# Side-chain changes in a nanobody against ribosomal protein L7

The starting design is a nanobody modelled against 50S ribosomal protein L7 from Thermus, which it meets mainly through CDR2 and CDR3. All structures here are computed, and every effect on binding is judged from those models rather than measured.

Target sequence: MAKHVPIRMCVACRKRRPKGELLRILLMPEGFRLDPTGKLPGRGAYVCPDNPECWTEKKLRRFAGARARALSEALVTLLGGTDGQNTHLPAG

Starting nanobody: QLQLVESGGGLVQAGGSMRLSCAASRNIDDYLIGWHRQAPGKQRELVAKILGRFPFYADSVKGRFTISRDNTKNTVYLQMNSLKVEDTAVYYCAAKDANSTKSYWGQGTQVTVSS

Co-folded model of the target and the binder:
């Protein structure tokens, strides 16, 4: 059977999930890129897009080091938002 | 420059359904696309958003609204079912590049739900 579902681990909570359920991140020496389509070349890491605890600086520090705060802010900006909490996402 | 054009709004009875469209002037695969709404006298609020294939919904619309995208048409849809008078608002499409601070907004489409 050619069917298989690649499994990856979230860098924040360490749960194993199908790769398609995770948001791909590429770390670079000076930054990072979010790769929502999964099409960018390179070795990627993965984070849960549906669990706000996975986007905190603390949970991301081992993975991202000095970049953890910026990554946390980017993830919260892009993935956060509920009724009445994030009325400006995207900023407008 | 990215331009966004909303369509599909109008008048509908409570309990009814309506589909909104947001057409983009170019490829939006790496954009966070969202629907926001603003009722008279209220602050603009997020309704639904989609990044890649990951949809997110405000609690007030979960189970009633569905966001989706058509990659071949650079278009994002909001299917609104079981509409309530409280859903009456101007609905705006917004786009934000996942890796930059650039944001783009449409001009909005009115949705009016009558009882």

Numbering runs sequentially along each chain and follows no antibody scheme. In CDR2, K49 hydrogen bonds to the target backbone at L78, L79 and G80, where a helix ends. Binder L51 rests on target L23 and P36, while binder R53 and F54 cover the stretch from target G20 to L22. Binder L32, K96 and A98 gather around target L78, and binder N99 reaches the target strand carrying R33 and L34.

## K49Y

What happens when tyrosine replaces the lysine in CDR2?

K49Y is predicted to bind worse than the starting design. The lysine's backbone hydrogen bonds at target L78, L79 and G80 give way to a tyrosine bond with target T82. The nanobody shifts, and its K96 gains a bond to the backbone of target T77, apparently too little to compensate. The starting sequence remains the working design.

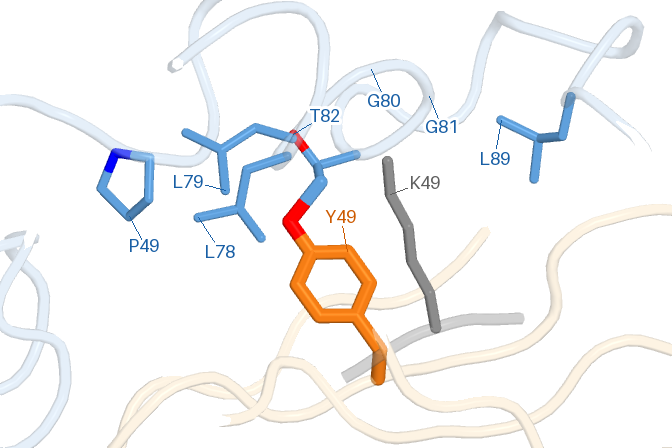
K49Y near target L78 to T82, with the old side chain gray, the new one orange and target residues blue. The close-ups each come from a single predicted structure, whose polar contacts are dashed; the text goes by what most predictions agree on, which may be fewer bonds.

## L32T

How does a threonine fare in place of the CDR1 leucine?

L32T comes out ahead in the prediction and becomes the working design. Either side chain touches target L78, but with the smaller, polar threonine the nanobody settles differently. Binder D29 meets target T37, binder H36 hydrogen bonds to target D83, and binder K49 bonds to the backbone of target T77, while binder F56 leaves target P49. The benefit may come from this repositioning.

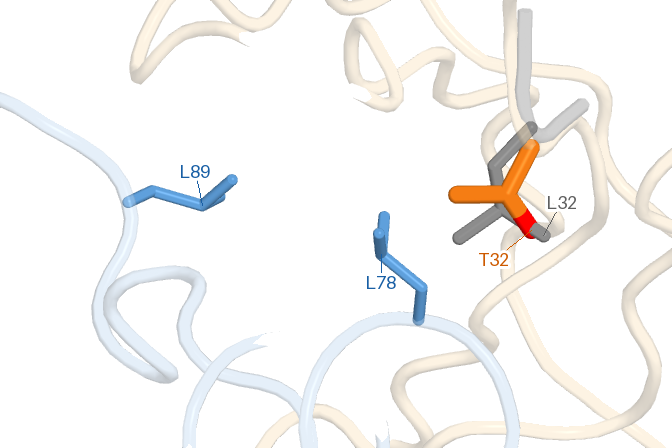
L32T beside target L78 and L89.

## N99P

What does proline do at position 99 in CDR3?

N99P is predicted to be tolerated, without a gain, and is not kept. Asparagine lies against target R33 and L34 and bonds to the L34 backbone, whereas proline makes no lasting contact. Binder H36 also loses target D83, and binder W105 loses target Q85. A new salt bridge from binder D30 to target R33 may offset these losses.

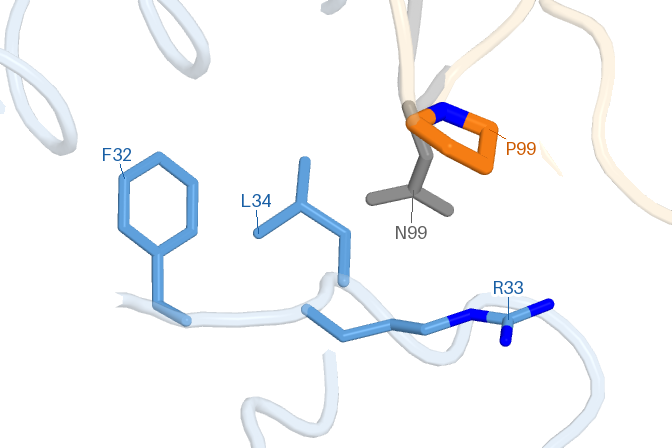
N99P beside target F32, R33 and L34.

## K49Y with L32T

How does tyrosine at binder position 49 fare once T32 is present?

This design is a far poorer predicted binder than the working design. Lysine bonds to the backbone of target T77 and G80 and leans on L79, but with tyrosine the nanobody cannot be placed reliably. Backbone carbonyls at the end of a helix suit a flexible, positively charged donor, and tyrosine probably cannot bring its hydroxyl to the same spot.

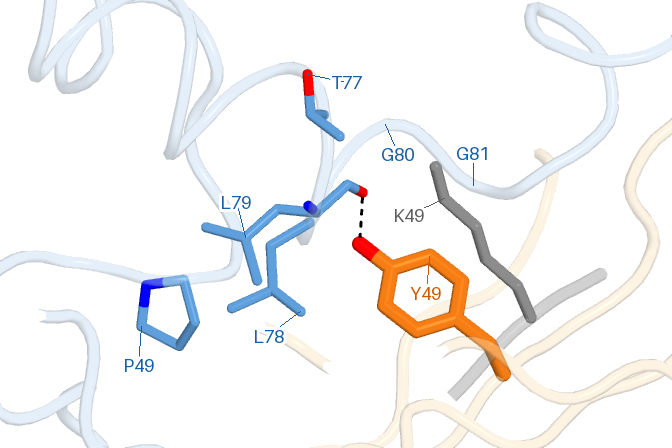
K49Y with target P49 and T77 to G81.

## A95Y

What follows when A95 in CDR3 becomes tyrosine?

Predicted affinity is much lower with A95Y, so alanine stays. Neither residue has a stable contact with the target, although the bond between binder H36 and target D83 disappears. The contacts do not explain so large a drop; the ring may disturb the nanobody's own packing.

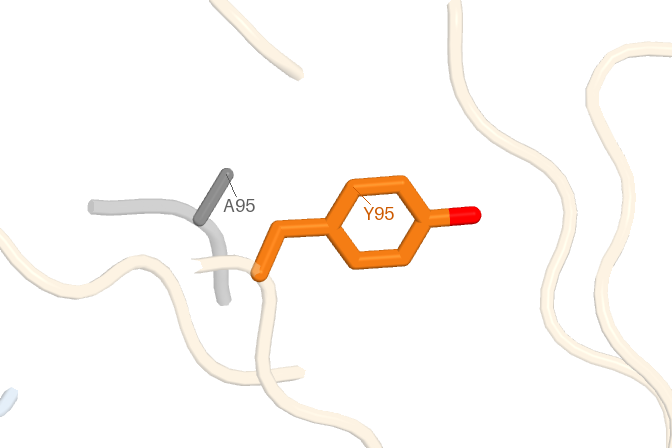
A95Y, with no target residue near enough to be drawn.

## T101L

How does the design respond to leucine at position 101 in CDR3?

T101L is predicted to be advantageous and joins L32T in the working design. Threonine has no consistent partner, while leucine reaches L78 on the target helix. Binder A98 also gains contact with L78, though binder N99 no longer rests against target L34. Covering the target's leucine with more nonpolar surface plausibly accounts for the gain.

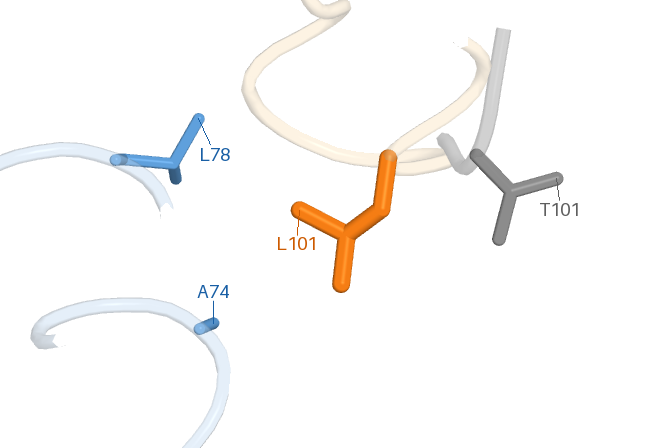
T101L beside target A74 and L78.

## K49L

What is the effect of leucine at position 49 in CDR2?

K49L comes out far behind in the prediction and is dropped. The lysine bonds to the backbone of target T77, L78 and G80, which a hydrocarbon side chain cannot do. That is a likely cause, but the variant's placement is too uncertain to show what leucine touches.

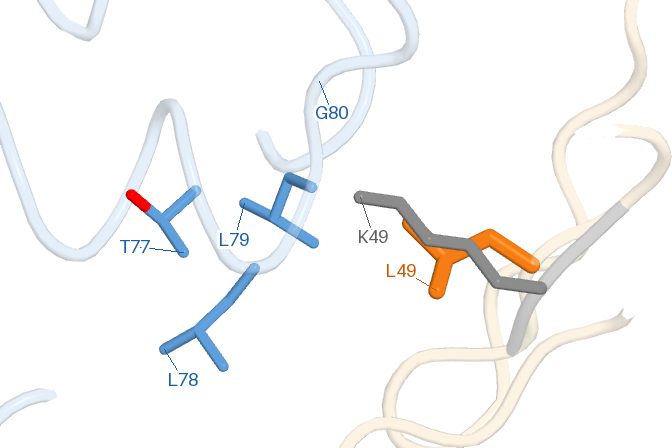
K49L laid onto the earlier design's pose, beside target T77 to G80.

## L51F

What comes of exchanging L51 in CDR2 for phenylalanine?

L51F leaves predicted affinity about the same, and leucine is retained. Leucine already touches target L23, P36 and L79, and the ring keeps these while adding target L34 and L78. This hydrophobic patch seems to accept either side chain, with no evident reward for wider coverage.

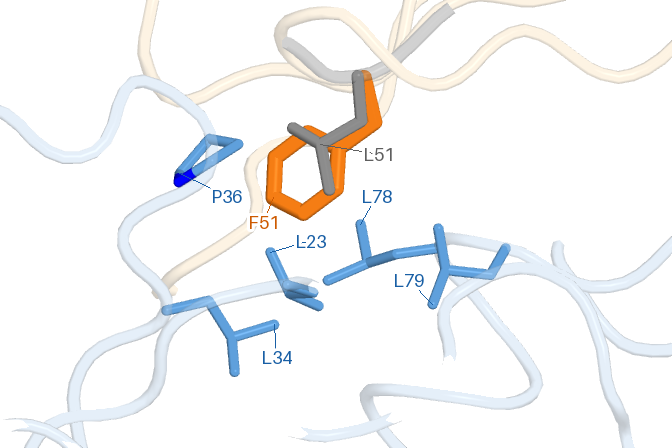
L51F among target L23, L34, P36, L78 and L79.

## F54P

How does proline compare with phenylalanine at position 54 in CDR2?

F54P is predicted to be severely damaging, so F54 stays. The aromatic ring spreads over target E21, L22, L23 and P49, whereas proline only grazes target P49 and D50. Losing that broad contact is the probable reason, and proline's constrained backbone may also bend the loop.

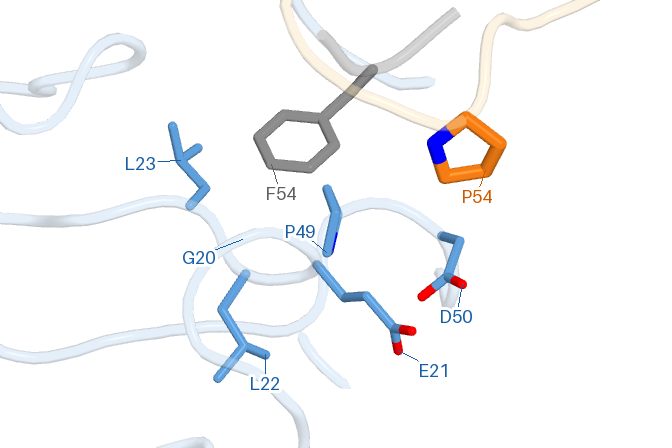
F54P with target G20 to L23, P49 and D50.

## K49I

Where does isoleucine at binder position 49 leave the design?

K49I is predicted to bind far worse and is set aside. The model finds no dependable arrangement for the complex. Like leucine, isoleucine could in principle lie against target L79, but its side chain has no donor to replace lysine's bonds to the neighboring backbone.

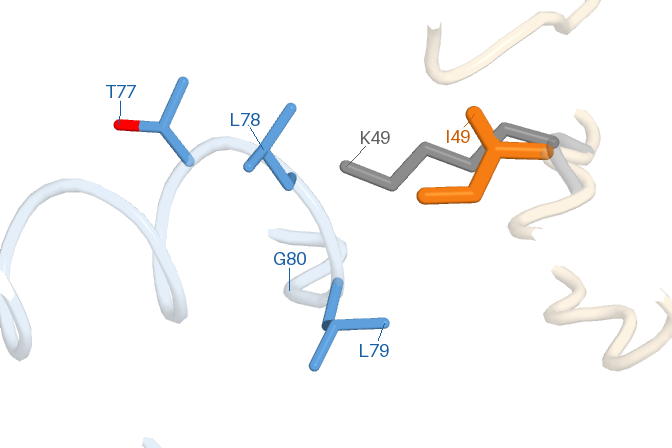
K49I laid onto the earlier design's pose, near target T77 to G80.

## G52D

What happens when G52 in CDR2 becomes aspartate?

G52D gives a better predicted binder and is carried forward with L32T and T101L. Glycine only brushes target P36, while aspartate sits against both P36 and T37 in that loop. Next door, binder R53 gains hydrogen bonds to the backbone of target L22 and P36. Aspartate forms no salt bridge with the target, so it may help by filling space and positioning the arginine.

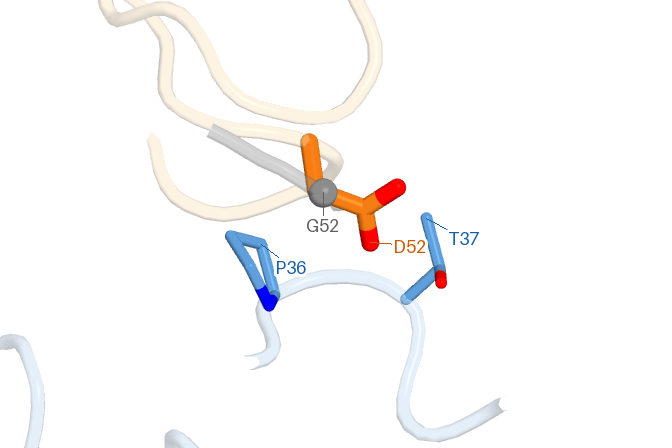
G52D beside target P36 and T37.

## N99M

How does methionine do at position 99 in CDR3?

N99M comes out level in the prediction and is not adopted. Methionine lies along target R33 and L34 without asparagine's bond to the L34 backbone, and binder L101 loses touch with target A74. The hydrogen bond appears to be dispensable.

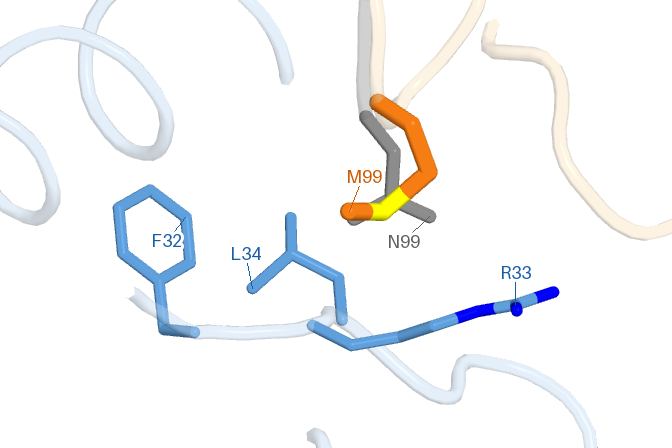
N99M next to target F32, R33 and L34.

## R53S

What results from serine in place of R53 in CDR2?

With R53S, predicted affinity is lower, and arginine is kept. Arginine bonds to the backbone of target G20, L22 and P36, but serine scarcely reaches G20. Binder D52 also parts from target T37, and binder L101 from target A74. Bridging these separate target segments probably takes a long side chain rich in donors.

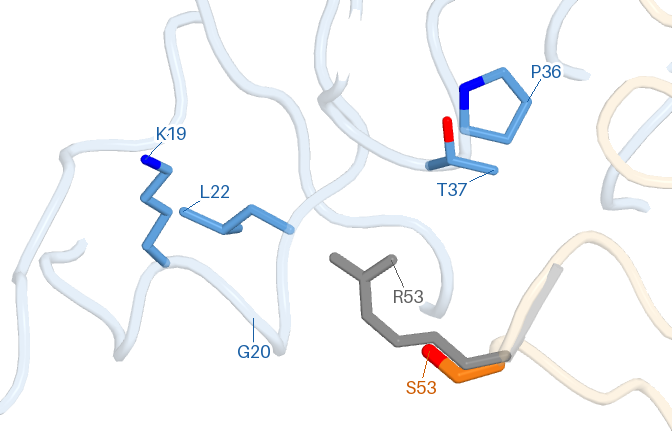
R53S with target K19, G20, L22, P36 and T37.

## K49H

What does histidine do at binder position 49?

K49H is predicted to bind about as well as the working design, which keeps its lysine. Histidine preserves the bond to the backbone of target G80, though the links to target T77 and L79 go and binder N99 leaves target R33. Set beside tyrosine, leucine and isoleucine, this suggests that the bond to G80 matters more than lysine itself.

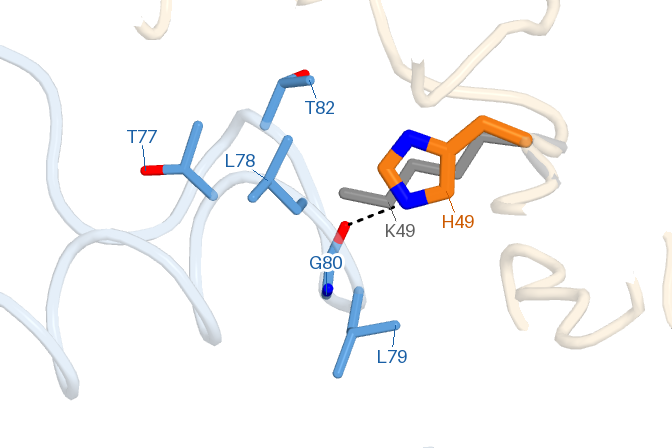
K49H near target T77 to G80 and T82.

## N99A

How does alanine compare with asparagine at position 99 in CDR3?

Predicted binding is essentially unchanged by N99A, which is not carried forward. Alanine gives up both the contact with target R33 and the bond to the backbone of target L34. Together with proline and methionine, it implies that this position contributes little overall.

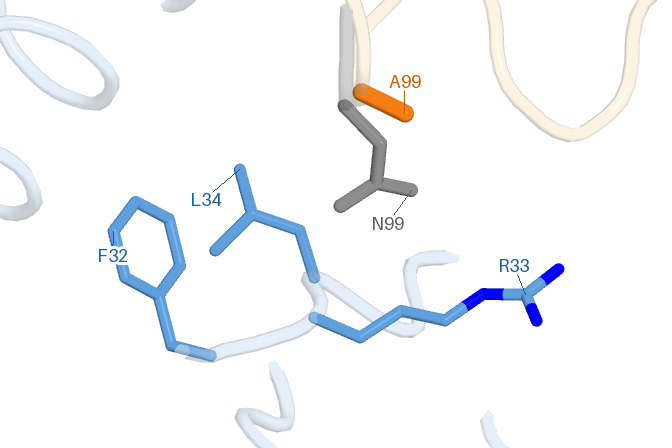
N99A alongside target F32, R33 and L34.

## K49A

And what of alanine at position 49 in CDR2?

K49A falls far behind in the prediction and is discarded. The bonds to the backbone of target T77 and G80 vanish along with the L79 contact, and alanine finds no partner. Since so small a residue is unlikely to clash, the missing hydrogen bonding looks like the common cause of the losses here.

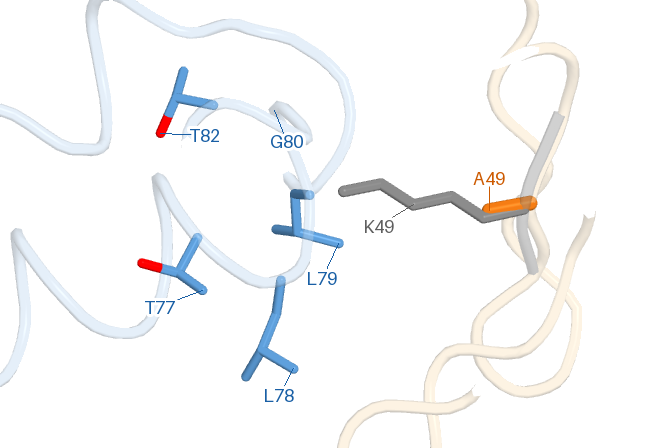
K49A with target T77 to G80 and T82.

## A98M

What follows from methionine at position 98 in CDR3?

A98M is predicted to be neutral, so alanine remains. Methionine extends beyond target L78 to L34 and P36. Meanwhile, binder N99 loses its hold on target R33 and L34, and binder D52 loses target T37, so the gains and losses may cancel.

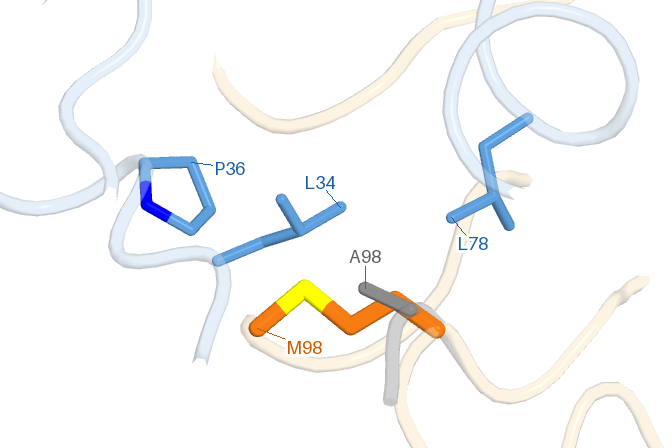
A98M among target L34, P36 and L78.

## D30Y

How does the design fare with tyrosine in place of D30 in CDR1?

D30Y is neither a better nor a poorer predicted binder, and it is not kept. Aspartate's salt bridge with target R33 is exchanged for hydrogen bonds to target D35 and T37 and contact with D35, P36 and L40. Binder D52 loses target T37. The two arrangements appear to be of similar worth.

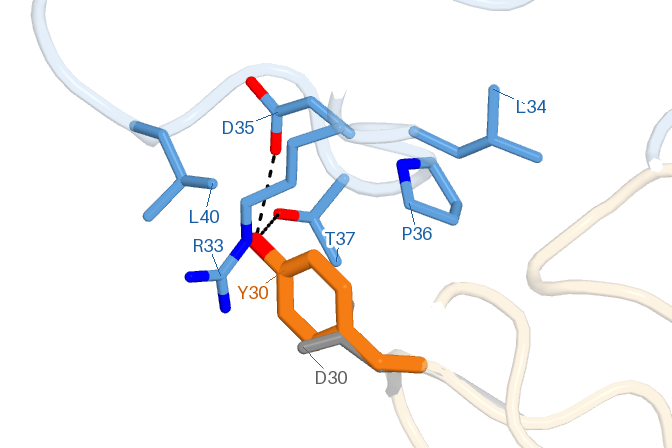
D30Y with target R33 to T37 and L40.

## L32T, G52D and T101L together

The best design overall carries these three changes. It is predicted to bind far better than the starting design, and its interface is modelled with confidence.

Final nanobody: QLQLVESGGGLVQAGGSMRLSCAASRNIDDYTIGWHRQAPGKQRELVAKILDRFPFYADSVKGRFTISRDNTKNTVYLQMNSLKVEDTAVYYCAAKDANSLKSYWGQGTQVTVSS

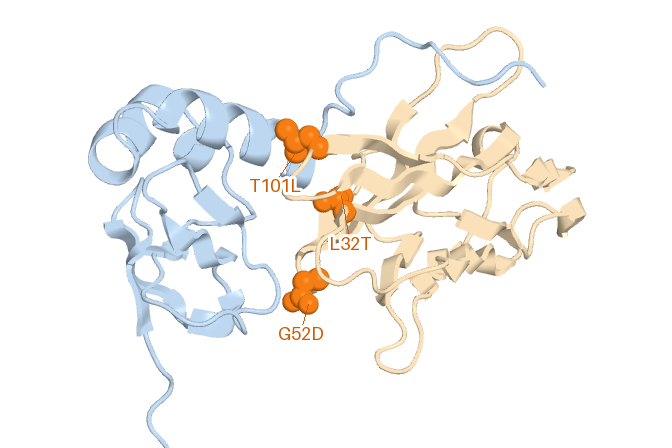
The final complex, with the target pale blue, the binder pale orange and the side chains changed by L32T, G52D and T101L as orange spheres.

## What this target wants from a binder

The predictions favor a CDR2 that hydrogen bonds to the target's exposed backbone. Binder position 49 needs a donor that reaches target G80 at the helix end, either lysine or histidine. Arginine suits position 53, where it spans target G20, L22 and P36 with binder D52 beside it, and phenylalanine at 54 supplies a broad nonpolar face. Around target L78, the models prefer a small threonine at binder position 32 and a hydrophobic leucine at 101.

Binder positions 30, 51, 98 and 99 accept the changes tried, but extra contacts there bring no predicted gain. The changes to avoid, according to the predictions, are aliphatic residues or tyrosine at 49, serine at 53, proline at 54 and tyrosine at 95.